# Side-chain swaps in a nanobody designed against a DUF6881 protein

The target is a DUF6881 domain-containing protein from Enterobacterales.

Target sequence: MKYIKVHWDHLFDDEPTELYSEIDDSRYEVRKVEVFSTGELIFSDQSTPKDISTLGELPIPSLNEINKDSQFKAIYIDADEFENVWIKAIKK

Starting nanobody, numbered sequentially along the chain: QLQLVESGGGLVQAGGSLRLSCTASGRLGAMGWFRQGPGKEREFVASINLLGDKTYYADSVKGRFTISRDNAKNTLYLQMNSLKSEDTAVYYCAKANPSHSYGLLEYIEAYYVWGKGTRVTVSS

Here is the predicted structure of the unmutated complex.
Amino acid sequence: MKYIKVHWDHLFDDEPTELYSEIDDSRYEVRKVEVFSTGELIFSDQSTPKDISTLGELPIPSLNEINKDSQFKAIYIDADEFENVWIKAIKK
Amino acid sequence: QLQLVESGGGLVQAGGSLRLSCTASGRLGAMGWFRQGPGKEREFVASINLLGDKTYYADSVKGRFTISRDNAKNTLYLQMNSLKSEDTAVYYCAKANPSHSYGLLEYIEAYYVWGKGTRVTVSS
């Protein structure tokens, strides 16, 4: 598994400003946390019903491709950083 | 739950113009227009990113169609000029999954909220 954090630079409160993705070897999301400027956390995993899941249906592009757009800052993170935000999201 | 409602469809002569609108019950994200012609699969028409500074068009509509957004009104537009009979379709607006706003906006799988569509018929 790889873990990606994407910062999305915008001023809207109904799109996430940070996205945390756990991705498989084919780069599909298996867990995701969306972080909003309001402090809200929305999470999805593979057990989340399809009609409410926010997991992407396409592979996540390379970080180089994501970072070509100045709206986005994408980095790899370790599993511990992802797990910390995951635990916060599911605790609510 | 975000709702998307398209309007502005109708019957128009070939060579004519229409402007479609898509009004959202909440804020727009990265957005797209798709269409489904008779007996065809739903296909990409145009998309626009969150900030509105990048737009993408299917080759079949480049130069004739213009996507735009008014964030203050939560409304997406499609200006369709020089209409052809092959533009006859039901047109759908859609909101992209944030995970695909990174540059996959021409793919139907990138979109997870859909409107009900508005019918456009172009007569010859």

All structures, and all verdicts on whether a swap helps, harms or preserves binding, are computed rather than measured.

## 1. Leu51His and Ser101Leu

In the starting nanobody, Leu51 rests against target Gln71 and Ser101 against target Trp8. Together, Leu51His and Ser101Leu are predicted to destabilize the complex and are discarded. His51 adds a hydrogen bond to Gln71 and Leu101 reaches target Phe72, but binder Lys54 loses its salt bridge to target Asp69, and binder Arg27 its packing against target Asp14. These losses may outweigh the local gains.

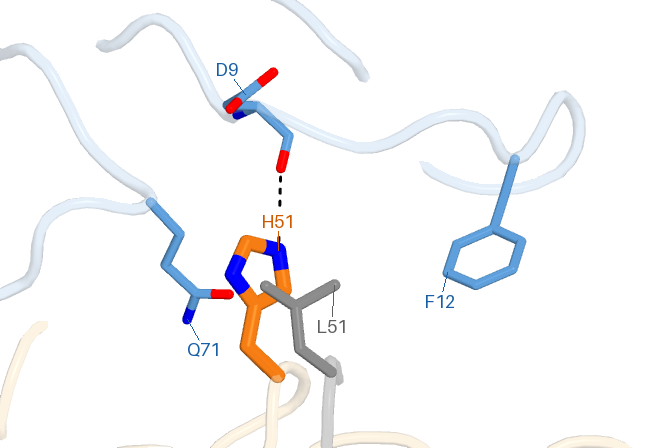
Leu51His near target Phe12 and Gln71, with the old side chain gray, the new one orange and target residues blue. Dashes in these pictures mark polar contacts in a single prediction; the text goes by what most predictions agree on, which may be fewer bonds.

## 2. Ala110Tyr

Ala110Tyr enlarges a binder residue that only grazes target Leu58. The candidate underperforms the starting design in silico and is dropped. The ring does lie against Leu58, but the nanobody shifts, gaining some contacts while losing the Lys54 salt bridge and the Arg27 backbone hydrogen bond to target Asp14. Accommodating the bulk probably displaces the binder.

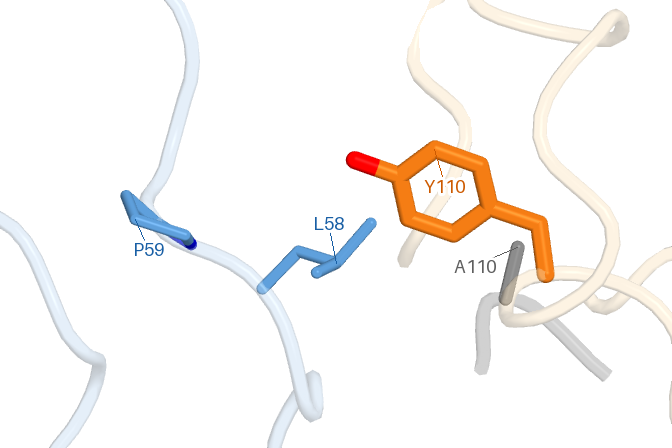
Ala110Tyr beside target Leu58 and Pro59.

## 3. Lys54Asn, Asn97Gly and Ser101Gln

Binder Lys54 pairs with target Asp69, Asn97 hydrogen-bonds to target Lys32 and the Thr54 and Leu55 backbone, and Ser101 touches target Trp8. With Lys54Asn, Asn97Gly and Ser101Gln, predicted binding is reduced, so the starting design stays. Gln101 still meets Trp8, but Asn54 hardly reaches Asp69 and Gly97 has no stable contact. Lost polar interactions are a plausible cause.

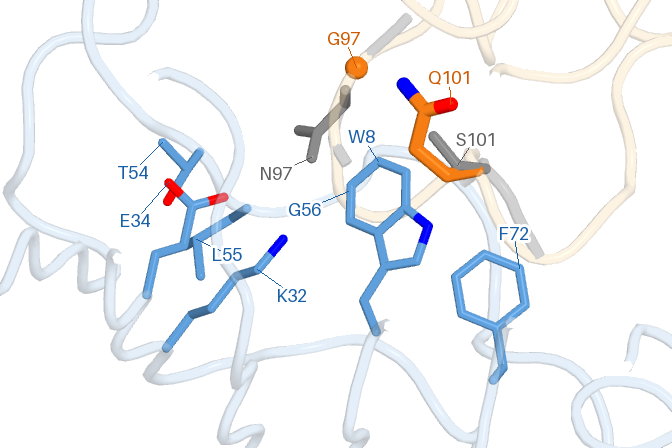
Asn97Gly and Ser101Gln with target Trp8, Lys32, Thr54 and Leu55.

## 4. Leu51Asn

Leu51Asn puts an amide in place of the binder leucine lying against target Gln71. Predicted binding is essentially unchanged, and the swap is not adopted. Asn51 only brushes Gln71, suggesting that the leucine's packing contributes little.

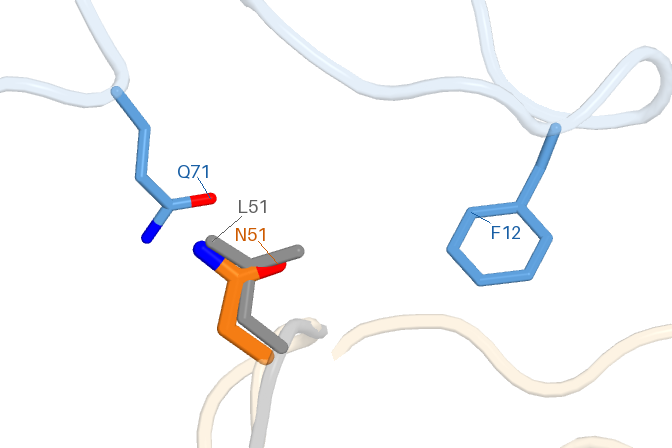
Leu51Asn near target Phe12 and Gln71.

## 5. Arg27Lys

Binder Arg27 lies against target Phe12 and Asp14, with a salt bridge and a backbone hydrogen bond to the latter. Arg27Lys is predicted to stabilize the complex, giving the best design so far. Lys27 keeps the backbone bond and Asp14 packing but gives up the salt bridge and Phe12, while binder Leu50 gains contact with target Glu15. The salt bridge appears dispensable, although the contacts do not clearly explain the gain.

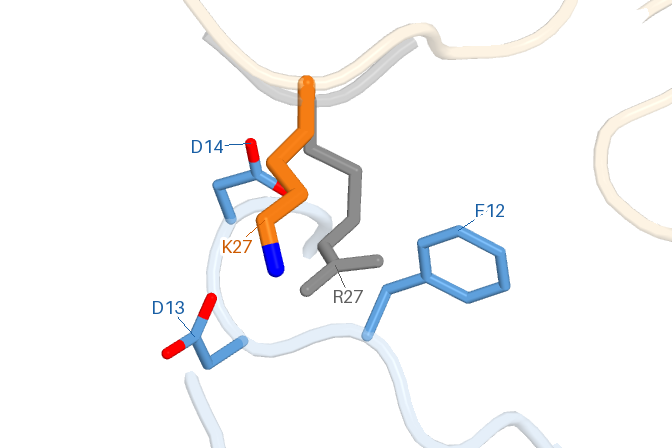
Arg27Lys beside target Phe12, Asp13 and Asp14.

## 6. Lys27Thr, Leu51Asn and Leu104Asn

This candidate combines Lys27Thr, Leu51Asn and Leu104Asn. The outgoing lysine contacts target Asp14, Leu51 meets target Gln71, and Leu104 covers target Leu58 and Pro61. The modelled interface improves, and all three swaps are carried forward.

Thr27 keeps the backbone bond, adds a further hydrogen bond to Asp14 and nestles against target Phe12 and Glu15. Asn51 touches Gln71, while Asn104 retains Leu58 and hydrogen-bonds to the backbone of target Pro59. Short polar side chains may suit these loops, though no swap can be credited alone.

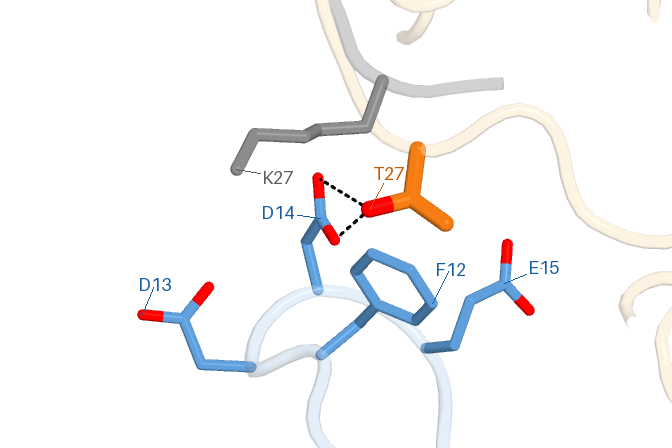
Lys27Thr with target Phe12, Asp14 and Glu15.

## 7. Gly26Leu, Ser99Thr and Glu109Lys

Binder Gly26 skims target Asp14, Ser99 hydrogen-bonds to target Glu29 and Lys32, and Glu109 leans on target Leu58. The candidate with Gly26Leu, Ser99Thr and Glu109Lys greatly underperforms the best design so far in silico and is rejected. Those contacts all persist and Thr99 adds packing, although binder Thr27 loses target Glu15. So small a change leaves the large decline unexplained.

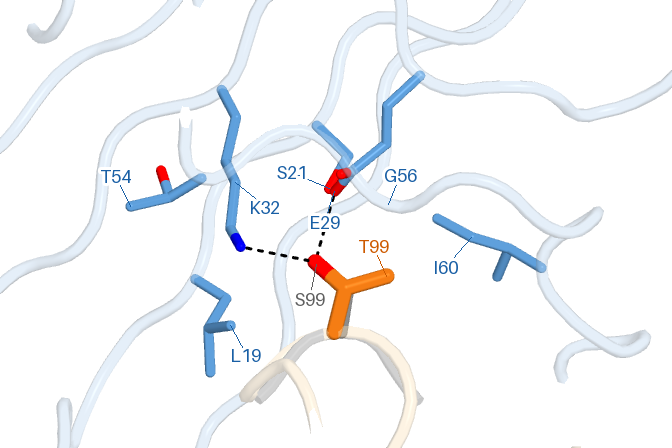
Ser99Thr among target Glu29, Lys32, Gly56 and Ile60.

## 8. Lys95Glu and Tyr102Lys

Binder Lys95 forms a salt bridge with target Glu15, and Tyr102 sits among target Val6, Leu19, Ile60, Ile66 and Phe72. With Lys95Glu and Tyr102Lys, predicted binding is sharply reduced, and neither is kept. No reliable bound arrangement emerges. Either swap could be responsible, since one sets an acid opposite an acid and the other brings a charge into a hydrophobic pocket.

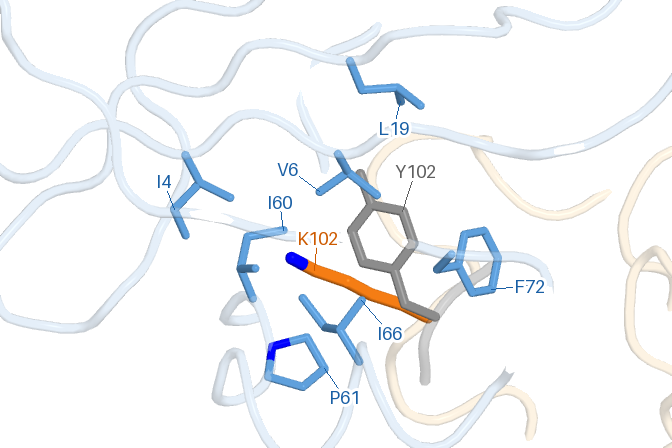
Tyr102Lys overlaid on the earlier design's pose, among target Val6, Leu19, Ile60, Ile66 and Phe72.

## 9. His100Tyr, Tyr107Phe and Glu109Met

His100Tyr, Tyr107Phe and Glu109Met alter binder residues surrounding target Leu58. His100 also touches target Gly56 and hydrogen-bonds to the Glu57 and Leu58 backbone. The modelled interface deteriorates markedly, and the swaps are discarded. Tyr100 adds target Ile60 and Met109 adds Glu57, but binder Asn97 loses its bond to target Leu55, and binder Asn104 leaves Leu58. The added hydrophobic packing may come at its neighbours' expense.

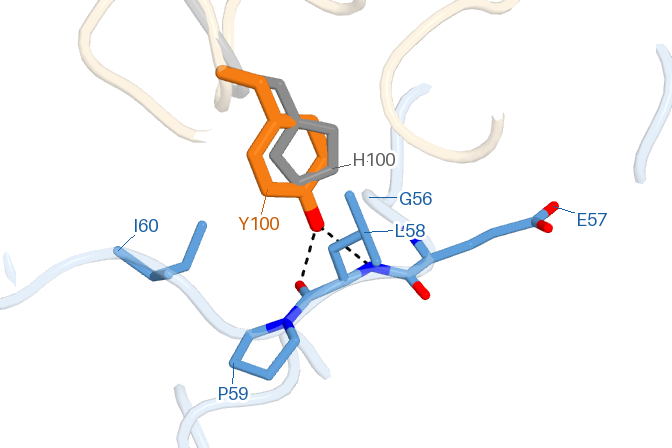
His100Tyr along target Gly56, Glu57, Leu58 and Ile60.

## 10. Pro98Ile and Ala110Met

Binder Pro98 rests on target Pro16, while Ala110 scarcely reaches target Leu58. Pro98Ile with Ala110Met is predicted to destabilize the complex severely and is not retained. Ile98 instead meets target Trp8, Leu19 and Phe72, and Met110 gains nothing. Binder His100, Ser101 and Asn104 each lose an interaction, as might happen if proline's rigid ring helps shape their loop.

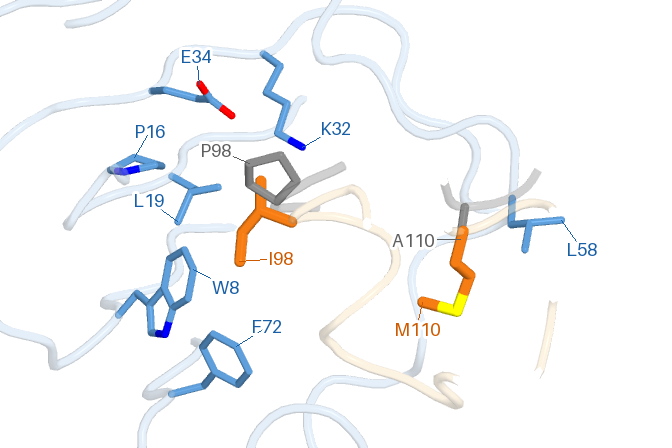
Pro98Ile and Ala110Met with target Trp8, Pro16, Leu19, Leu58 and Phe72.

## 11. His100Asp and Tyr107Pro

Binder His100 lies along target Gly56 to Leu58, bonding to the backbone, and Tyr107 also contacts Leu58. With His100Asp and Tyr107Pro, the candidate outperforms the best design so far in silico and replaces it.

Both smaller residues preserve their predecessors' contacts. Binder Pro98 takes over from Ser101 against target Trp8, binder Asn104 leaves Leu58, and binder Lys54 and Asp53 approach target Asp69, the aspartate despite its like charge. Proline may stiffen the loop favorably, or aspartate may fit the backbone more compactly, but the two effects are not separated.

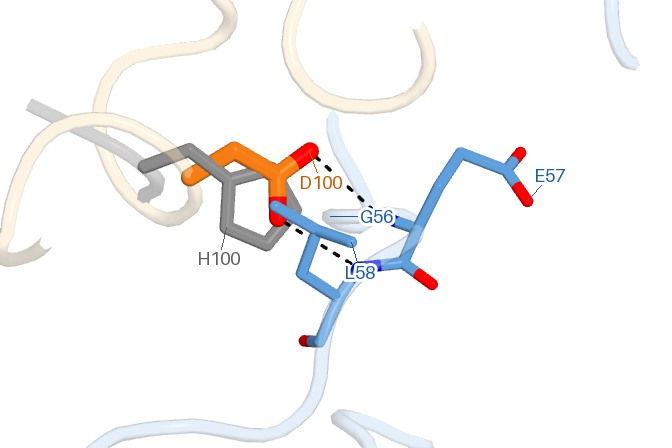
His100Asp beside target Gly56, Glu57 and Leu58.

## 12. Gly29Ser, Asn49Phe and Pro98Leu

Binder Gly29 grazes target Glu15, Asn49 skims target Asp69 and Gln71, and Pro98 meets target Trp8 and Pro16. Gly29Ser, Asn49Phe and Pro98Leu greatly reduce predicted binding and are dropped. Ser29 hydrogen-bonds to Glu15, Phe49 reaches target Trp8 and Phe72, and Leu98 adds target Leu19, yet binder Asn51 and Lys54 disengage. Crowding around Trp8, which all the new residues touch, or loss of proline's rigidity may be the cause.

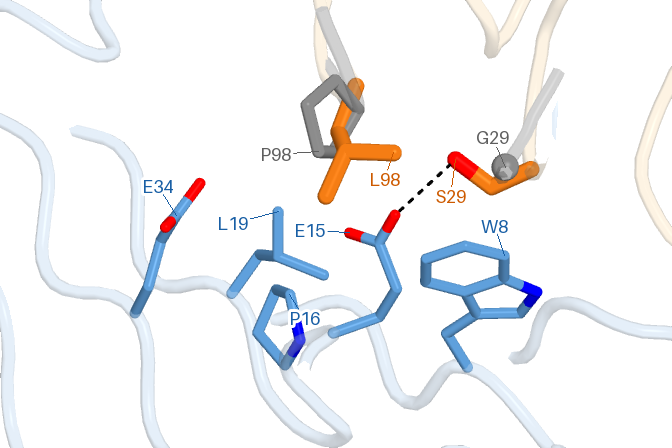
Pro98Leu and Gly29Ser near target Trp8, Glu15, Pro16 and Leu19.

## 13. Asn49Lys and Asp100Leu

Asn49Lys changes a binder residue at the fringe of target Asp69, and Asp100Leu one bonded to the backbone of target Glu57 and Leu58. The modelled interface deteriorates, so neither is adopted. Lys49 gains a salt bridge to Asp69, whereas Leu100 keeps the packing but loses the hydrogen bonds. Those bonds may be worth more than the new charge pair.

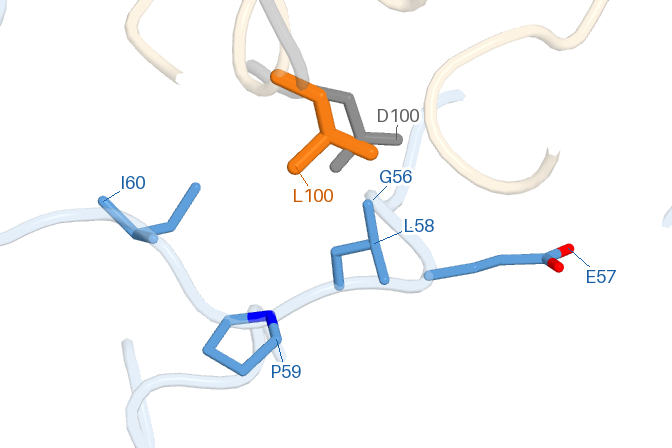
Asp100Leu along target Gly56, Glu57 and Leu58.

## 14. Asn49Asp, Leu50Thr and Tyr102Gly

Binder Asn49 lies near target Asp69, Leu50 contacts target Trp8 and Phe12, and Tyr102 occupies the hydrophobic pocket. Asn49Asp, Leu50Thr and Tyr102Gly are together predicted to destabilize the complex greatly and are rejected. The nanobody cannot be placed with confidence. Emptying the pocket is a likely cause, possibly compounded by poorer packing at position 50 and repulsion between Asp49 and Asp69.

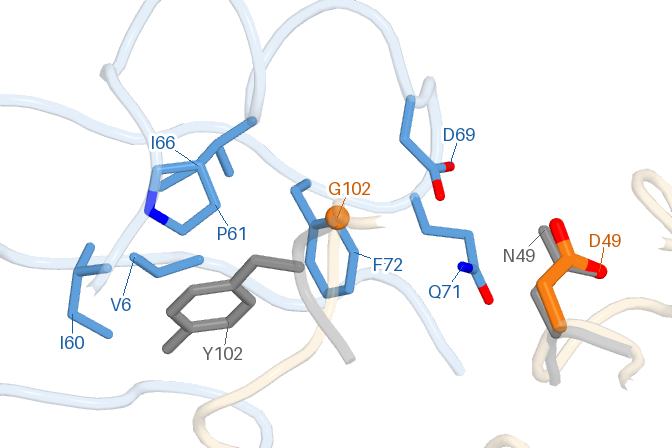
Tyr102Gly and Asn49Asp overlaid on the earlier design's pose, with target Val6, Ile60, Ile66, Asp69 and Phe72.

## 15. Thr27Arg and Asn49Thr

Thr27Arg restores the original binder residue where threonine engages target Phe12, Asp14 and Glu15, and Asn49Thr alters a marginal contact with target Asp69 and Gln71. The candidate underperforms badly in silico and is set aside. Arg27 regains its salt bridge but loses threonine's hydrogen bonds and Glu15 contact, while Thr49 stays peripheral. Close hydrogen bonding seems to suit this acidic loop better than a long cation, though Thr49 may share the blame.

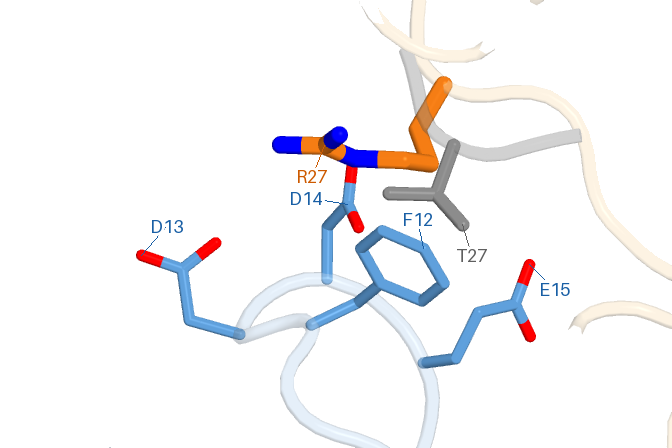
Thr27Arg beside target Phe12, Asp14 and Glu15.

## 16. Thr27Arg and Asp100Tyr

Binder Thr27 hydrogen-bonds to target Asp14, and Asp100 to the backbone of target Glu57 and Leu58. Predicted binding falls steeply with Thr27Arg and Asp100Tyr, and the best design so far stands. No dependable pose is available to interpret. Large side chains may disturb both polar attachments at once.

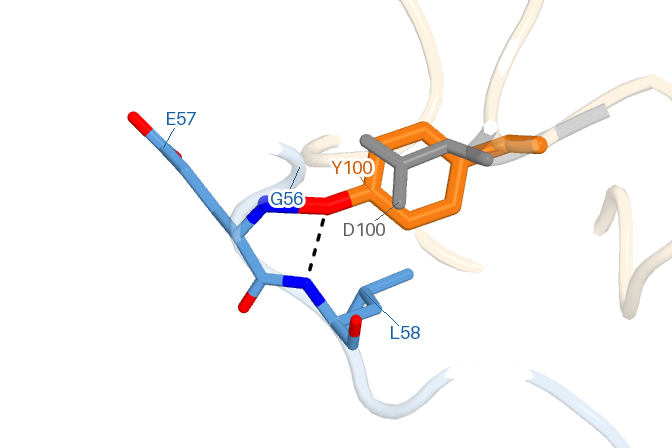
Asp100Tyr with target Gly56, Glu57 and Leu58.

## 17. Gly29Tyr, Tyr102Phe and Pro107Leu

Binder Gly29 borders target Glu15, Tyr102 fills the pocket, and Pro107 touches target Leu58. With Gly29Tyr, Tyr102Phe and Pro107Leu, the modelled interface deteriorates severely, and none is kept. Phe102 and Leu107 reproduce the old contacts and Tyr29 reaches target Trp8, but binder Lys54 and Asn71 lose target Asp69 and Phe12, respectively. Bulk at position 29, the missing hydroxyl or a looser loop could each contribute.

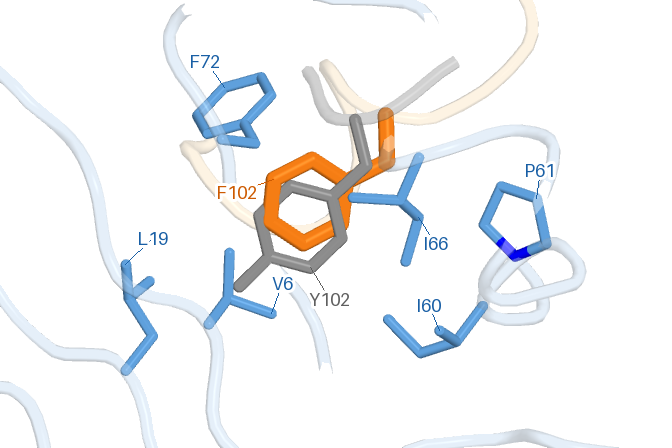
Tyr102Phe among target Val6, Ile60, Pro61, Ile66 and Phe72.

## 18. Thr27Ser and Asn97Gln

Thr27Ser trims the binder residue bonded to target Asp14, and Asn97Gln lengthens the one bonded to target Lys32, Thr54 and Leu55. Predicted binding is about the same, and the swaps are not adopted. Ser27 loses target Glu15 but keeps the Asp14 bonds, while Gln97 rests on Thr54 and bonds to the backbone of target Ser53. Both sites seem to tolerate similar polar chemistry.

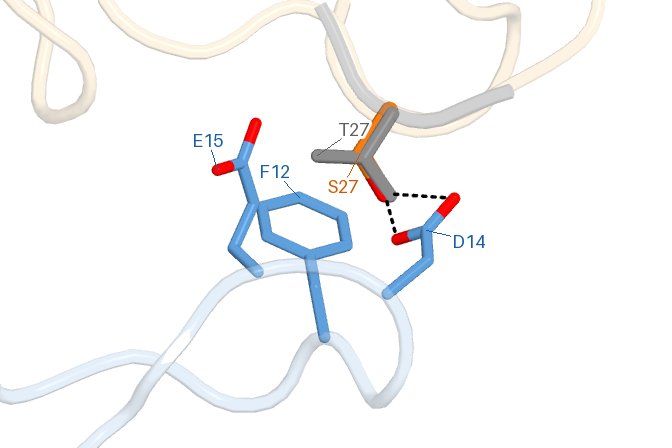
Thr27Ser near target Phe12, Asp14 and Glu15.

## The final design and what the target favors

Candidate 11 is the overall best, with predicted binding greatly improved over the start and a confidently modelled interface. It carries Arg27Thr, Leu51Asn, His100Asp, Leu104Asn and Tyr107Pro.

Final sequence: QLQLVESGGGLVQAGGSLRLSCTASGTLGAMGWFRQGPGKEREFVASINLNGDKTYYADSVKGRFTISRDNAKNTLYLQMNSLKSEDTAVYYCAKANPSDSYGNLEPIEAYYVWGKGTRVTVSS

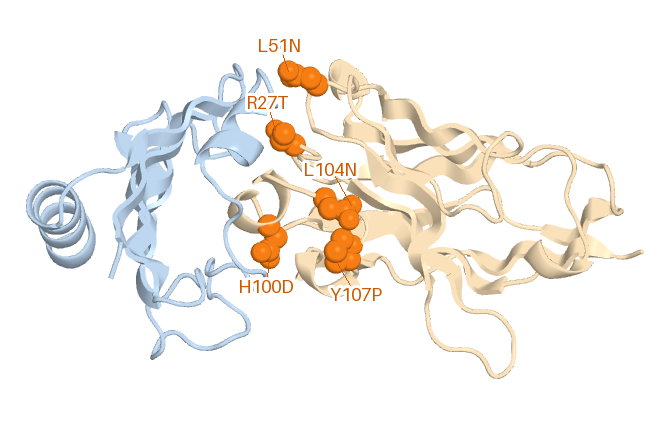
The final complex, with the target pale blue, the binder pale orange and side chains that differ from the start as orange spheres.

The predictions favor a hydrophobic centre, with binder Tyr102 among target Val6, Ile60, Pro61, Ile66 and Phe72. Binder Leu50 and Pro98 cover target Trp8, and binder Pro107 and Glu109 flank target Leu58.

Around this centre they favor compact hydrogen-bonding residues on the binder: threonine or serine at 27 for target Asp14, an amide at 97 near target Thr54, serine at 99 for target Glu29 and Lys32, and aspartate at 100 for the backbone of target Glu57 and Leu58. Binder Lys95 supplies a positive partner for target Glu15.

They disfavor a charged or absent side chain at binder position 102, arginine at 27, leucine or tyrosine at 100, replacement of Asn49 or Pro98, and added bulk at 29, 101 or 110. Most of these preferences are inferred from combined swaps and remain tentative individually. Extra contacts alone often fail to improve predicted binding, particularly when existing ones are lost elsewhere.